The target was a TusA family sulfurtransferase from Bartonella.

Target sequence: MRRLLRRQANHKQRNRSGNYLVVEKSFIYDLCGLKCPLVLLKARKKRHLLPNNITLVILSDDPLAPLDIANYCQHNNYDFKKRLENHIHHLFIIPRQNT

Starting nanobody, numbered sequentially: EVQLVESGGGLVQPGGSLRLSCAASGRTVSSYNMAWFRQAPGQEREFVAGILSRRGSPLYADSVRGRFTNSRDNSKNTLYLQMNSLRAEDTAVYYCAAIGGGDGGMNVYASEYYYWGQGTLVTVSS

Computed backbone of the complex, before any changes:
Amino acid sequence: MRRLLRRQANHKQRNRSGNYLVVEKSFIYDLCGLKCPLVLLKARKKRHLLPNNITLVILSDDPLAPLDIANYCQHNNYDFKKRLENHIHHLFIIPRQNT
Amino acid sequence: EVQLVESGGGLVQPGGSLRLSCAASGRTVSSYNMAWFRQAPGQEREFVAGILSRRGSPLYADSVRGRFTNSRDNSKNTLYLQMNSLRAEDTAVYYCAAIGGGDGGMNVYASEYYYWGQGTLVTVSS
Repeated sequence: MRRLLRRQANHKQRNRSGNYLVVEKSFIYDLCGLKCPLVLLKARKKRHLLPNNITLVILSDDPLAPLDIANYCQHNNYDFKKRLENHIHHLFIIPRQNT
Repeated sequence: EVQLVESGGGLVQPGGSLRLSCAASGRTVSSYNMAWFRQAPGQEREFVAGILSRRGSPLYADSVRGRFTNSRDNSKNTLYLQMNSLRAEDTAVYYCAAIGGGDGGMNVYASEYYYWGQGTLVTVSS
């Protein structure tokens, strides 16, 4: 029953000057314990399987992962953000929406 | 197969603290990706915090990062949400949700979760 709920299109209220909230869909993928290039290979495979309205967030403790993921985003026209929290990299692979 | 029951909601002043509990039965919580969602009137359910099955890794929405702590006690089969520095915008019904663990990943959208508790109301007001 609950799994029959219709998926909604990605609704965005932009937070410009604090007037709007951005509601984004994300998939969090925990790849801690793995080393590059395996982190990149798994991230690429997962990105390919996810819809273009889903942000993929890679969790990694490999110091090479931020560079590898950033290069991947640049070559594939994804926006990239990163955050380091509790010694774990949060690497955001954000699809750009075409109009 | 898993039943979830939230507790610990209530009325609290801005800057206060509350601890929510989600007691699970039927299956162990470590088999699931577990999440807290909240819903304010007229809004869709919003992801608040999660715990991944794979490593028990806690995750937080940006709006609560640094103020909320999500944790899991496998011996009591219970998920906790410690909420500190509460603000009026934290007022909502808080839901505990679960879905089977996967390949180490989880969605942060309510529509992807199969098991739900009844919710517990948190009101932050002067």

All structures and binding outcomes here were computed, and none was measured.

## Step 1

The nanobody edit p.Arg55Lys, in CDR2, was predicted to weaken binding. Arg55 had formed a salt bridge with target Asp30 and packed on target Cys32. Lysine kept the charge but gave no reliable pose, suggesting that arginine's broad guanidinium group mattered too.

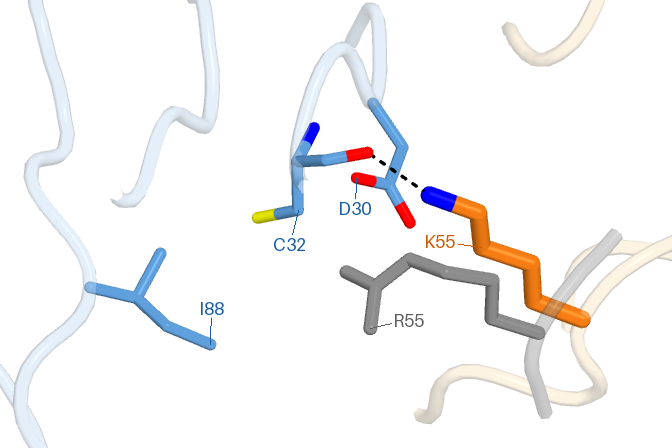
The p.Arg55Lys edit near target Asp30 and Cys32, with the old side chain gray, the new one orange and target residues blue. The close-ups each come from a single predicted structure, whose polar contacts are dashed; a bond that most other predictions lack is treated as absent in the text.

## Step 2

Together, p.Asp103Gln and p.Met106Tyr in CDR3 were predicted to impair binding severely. Asp103 had packed on target Tyr29 and paired with the charge of target Lys46, while Met106 had met target Ile28 through packing and a backbone hydrogen bond. The variant could not be placed confidently, and either lost charge or added bulk might have been responsible.

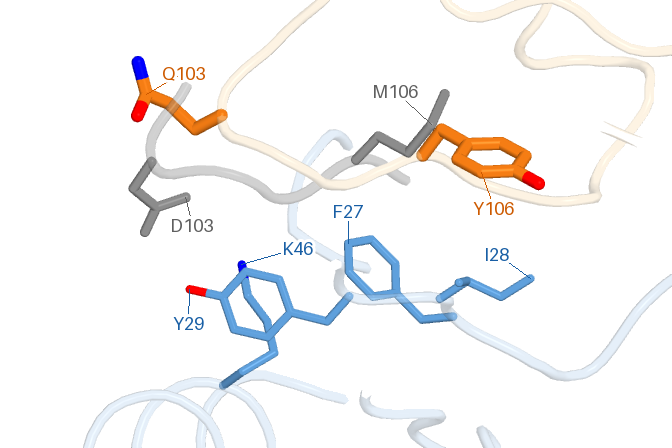
The p.Asp103Gln and p.Met106Tyr edits with target Phe27, Ile28, Tyr29 and Lys46.

## Step 3

Weaker binding was predicted for p.Arg54Pro with p.Asp103Asn. Arg54, in CDR2, had made a salt bridge to target Asp30 and a hydrogen bond to the target's Cys32 backbone. Proline can make neither, and asparagine lacks the charge to pair with target Lys46. The pose was uncertain and the two effects inseparable.

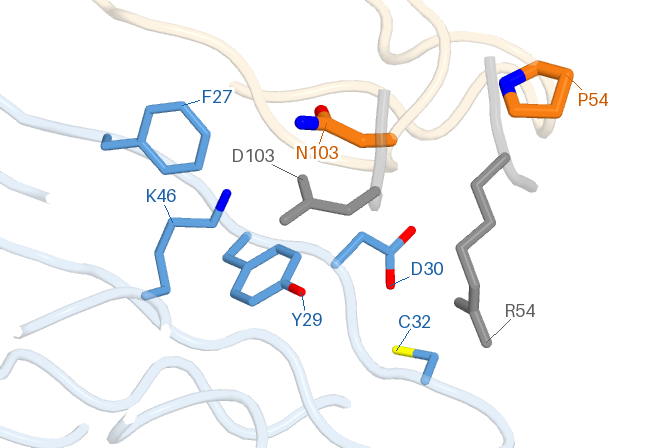
The p.Arg54Pro and p.Asp103Asn edits with target Tyr29, Asp30, Cys32 and Lys46.

## Step 4

On its own, p.Asp103Ile was predicted to impair binding. No dependable pose emerged. Isoleucine, like both amides before it, could not keep the salt bridge to target Lys46, so negative charge seemed to be what this position needed.

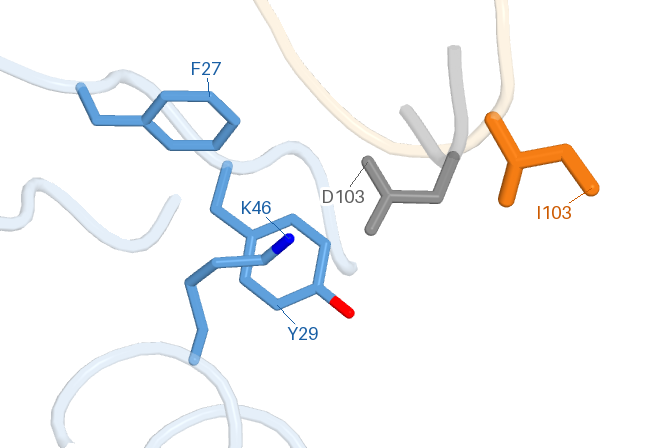
The p.Asp103Ile edit beside target Phe27, Tyr29 and Lys46.

## Step 5

Combining p.Ser57His with p.Met106Phe weakened predicted binding. Ser57, in CDR2, had hydrogen-bonded to target Asp30, and flexible Met106 had rested against target Ile28. Rigid rings may have fitted poorly at either site, but the model was too uncertain to show this.

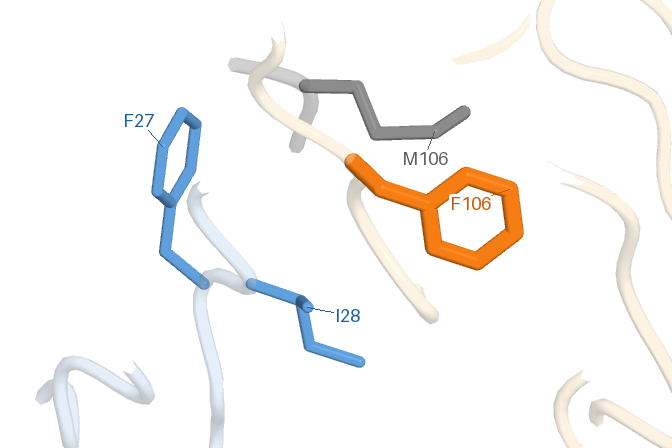
The p.Met106Phe edit next to target Phe27 and Ile28.

## Step 6

The pair p.Arg55Ile and p.Tyr114Glu was predicted to weaken binding. Isoleucine removed a positive partner of target Asp30. Tyr114, in CDR3, had packed on target Arg3 and hydrogen-bonded through its backbone to target Arg2. Without a trustworthy pose, neither edit could be singled out.

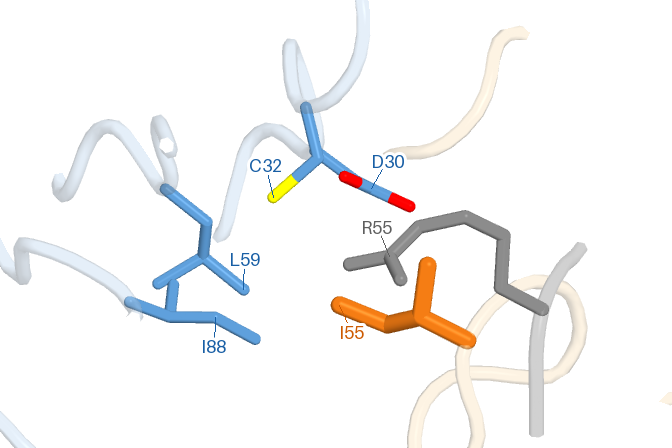
The p.Arg55Ile edit with target Asp30, Cys32, Leu59 and Ile88.

## Step 7

A large loss of binding was predicted for p.Gly105Leu with p.Tyr109Trp, both in CDR3. Gly105 had only grazed target Phe27, Ile28 and Tyr29, while Tyr109 had packed on target Glu24, Lys25 and Ile54. Either larger residue could have disturbed the loop, though no clear pose was found.

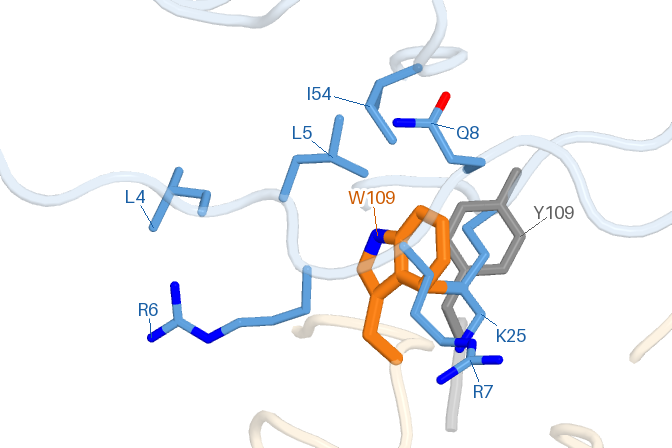
The p.Tyr109Trp edit with target Lys25, Ile54 and the stretch from Leu4 to Gln8.

## Step 8

With p.Tyr114Asp, predicted binding was essentially unchanged. Aspartate kept no consistent target contact, so the tyrosine's interactions with target Arg2 and Arg3 appeared dispensable. The starting nanobody remained the parent sequence.

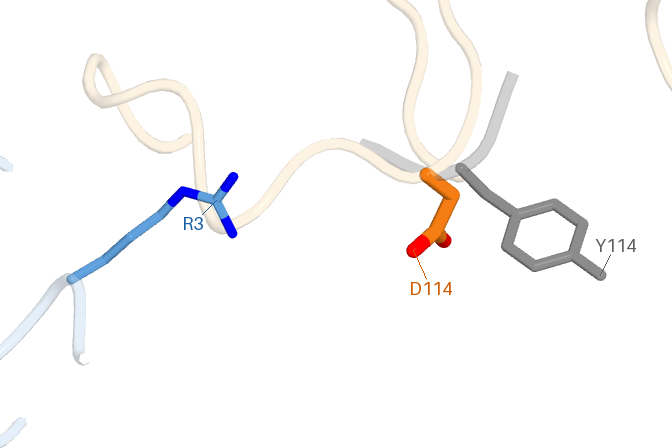
The p.Tyr114Asp edit and target Arg3.

## Step 9

The edits p.Leu59Phe and p.Tyr114Gln were predicted to strengthen binding, and both entered the parent sequence. The nanobody's Leu59, in CDR2, had packed only on target Ile28. Phenylalanine also reached Val57, His90 and Phe92, a largely nonpolar patch of target strands suited to an aromatic ring.

The pose shifted, with nanobody Leu52 gaining contact with target Ile28 and Arg54 hydrogen-bonding to the target's Asp30 backbone. Gln114 held no lasting contact. Phe59 was therefore the likelier source of the gain, although it was not tested alone.

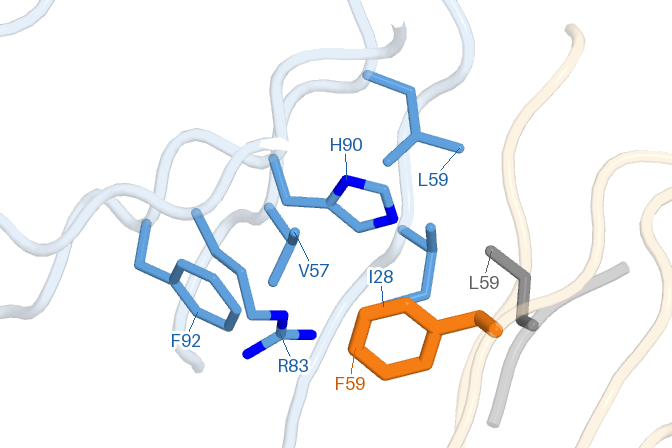
The p.Leu59Phe edit among target Ile28, Val57, His90 and Phe92.

## Step 10

In CDR3, p.Asn107Ser was predicted to impair binding. Asparagine had packed on target Phe27, whereas serine merely brushed Ser26 and Phe27. The shorter side chain probably could not cover the ring.

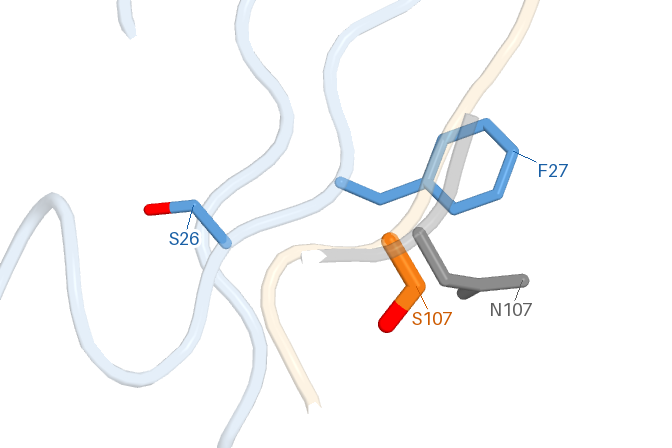
The p.Asn107Ser edit alongside target Ser26 and Phe27.

## Step 11

Predicted binding weakened sharply with p.Arg55Ile and p.Ser57Phe. Both original side chains had bonded to target Asp30, and neither hydrophobic replacement could. The pose was unresolved, but leaving that carboxylate short of polar partners was a plausible cost.

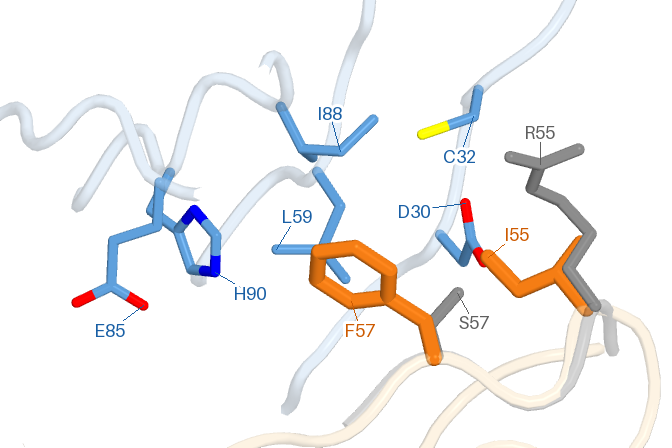
The p.Arg55Ile and p.Ser57Phe edits, laid onto the parent sequence's pose, with target Asp30, Cys32, Ile88 and His90.

## Step 12

The single edit p.Gly105Phe was predicted to weaken binding greatly. Where glycine had made only glancing contact, the ring packed on target Phe27, Tyr29, Lys46 and Leu50. Nanobody Met106 and Tyr109 also gained packing, on target Ile28 and Phe27 respectively.

These added contacts did not explain the loss. Glycine's small size or backbone freedom may have been needed between Gly104 and Met106, which both hydrogen-bonded to the target backbone. That would also fit the leucine variant in step 7.

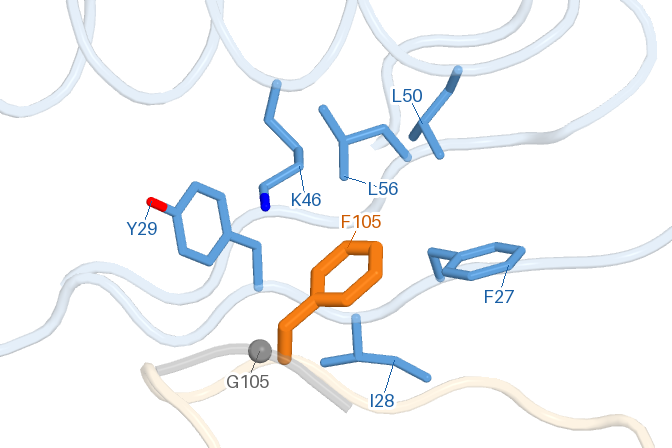
The p.Gly105Phe edit amid target Phe27, Tyr29, Lys46 and Leu50.

## Step 13

For p.Ser57Gly with p.Met106Thr, the prediction was much weaker binding. Glycine removed the hydroxyl that had bonded to target Asp30. Threonine could in principle keep the backbone bond from Met106 to target Ile28, but its branching may have altered the loop. No convincing pose was available to distinguish these possibilities.

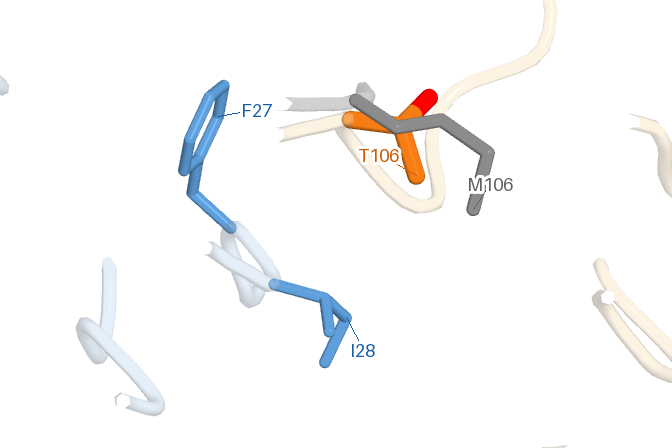
The p.Met106Thr edit near target Phe27 and Ile28.

## Step 14

Pairing p.Ser57Ile with the reversion p.Phe59Leu was predicted to impair binding. Ile57 traded the hydrogen bond to target Asp30 for packing on the target's Leu59 and Ile88. The nanobody's restored Leu59 reached only target Ile28, and in the shifted pose nanobody Leu52 lost its contact there. The new packing apparently did not offset the combined losses.

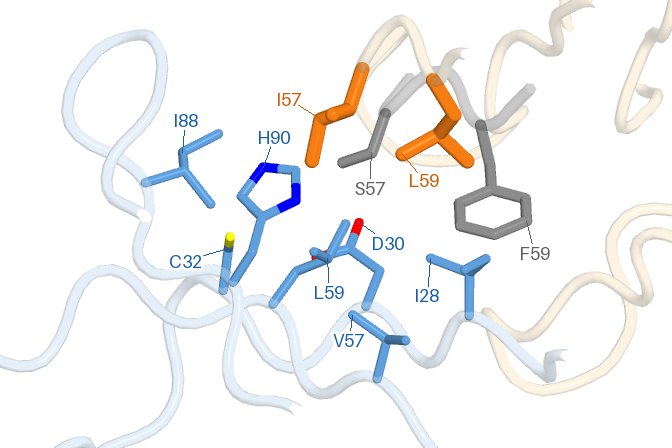
The p.Ser57Ile and p.Phe59Leu edits with target Ile28, Asp30, Val57, Leu59, Ile88 and His90.

## Step 15

Alone, p.Ser57Arg was predicted to weaken binding. Arginine replaced serine's hydrogen bond with a salt bridge to target Asp30 and packed on Asp30 and Cys32. However, nanobody Arg54 lost its own salt bridge and its bond to the Cys32 backbone, and Leu52 left target Ile28. The newcomer seemed to compete with its neighbors, suggesting that a small hydrogen-bond donor suited this position best.

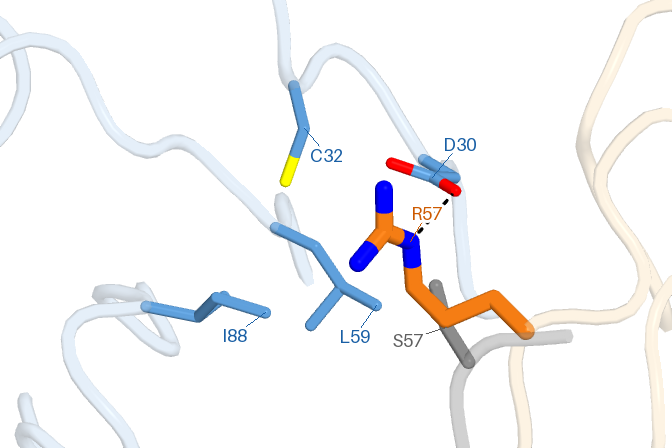
The p.Ser57Arg edit beside target Asp30 and Cys32.

## Step 16

The CDR3 edit p.Val108Thr was predicted to improve binding and was carried forward. Valine had packed on target Ser26 and Ile28 and made a backbone-to-backbone hydrogen bond with Ser26. The similarly shaped threonine kept the Ser26 contacts and added a hydroxyl bond to that residue's backbone, which probably outweighed the lost Ile28 packing.

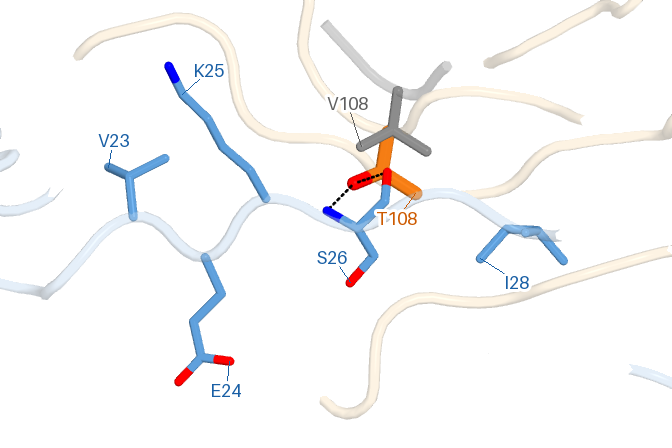
The p.Val108Thr edit with target Lys25, Ser26 and Ile28.

## What the predictions favored

The best design carried p.Leu59Phe, p.Val108Thr and p.Tyr114Gln. It had a confidently modelled interface and was predicted to bind far more strongly than the starting nanobody.

Final sequence: EVQLVESGGGLVQPGGSLRLSCAASGRTVSSYNMAWFRQAPGQEREFVAGILSRRGSPFYADSVRGRFTNSRDNSKNTLYLQMNSLRAEDTAVYYCAAIGGGDGGMNTYASEYQYWGQGTLVTVSS

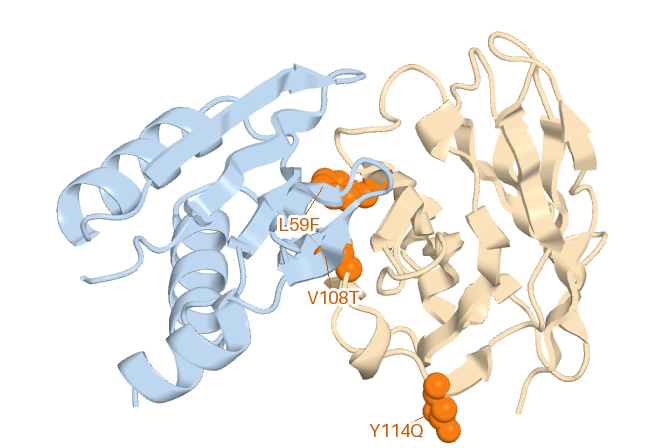
The final complex, with the target pale blue, the nanobody pale orange and side chains that differ from the start as orange spheres.

The interface centered on the target strand from Ser26 to Asp30. Nanobody Gly104, Met106 and Thr108 made backbone hydrogen bonds to target Asp30, Ile28 and Ser26, respectively. Along this CDR3 stretch, the predictions favored an acid at 103 for target Lys46, glycine at 105, asparagine over serine at 107 against target Phe27, and threonine's hydroxyl at 108. Met106 and Tyr109 were changed only alongside other edits, so their requirements stayed uncertain.

In CDR2, the preferred arrangement surrounded target Asp30 with Arg54, Arg55 and a small Ser57, and set an aromatic ring at 59 against target Ile28, Val57, His90 and Phe92. Framework Asp62 formed salt bridges with target Lys81 and Arg83, and Arg65 with target Glu85, though neither was varied. Position 114 appeared to need no target contact.

The predictions argued against stripping polar partners from target Asp30 or Lys46, crowding Asp30 with another arginine, and adding bulk at nanobody position 105, even where that created new contacts.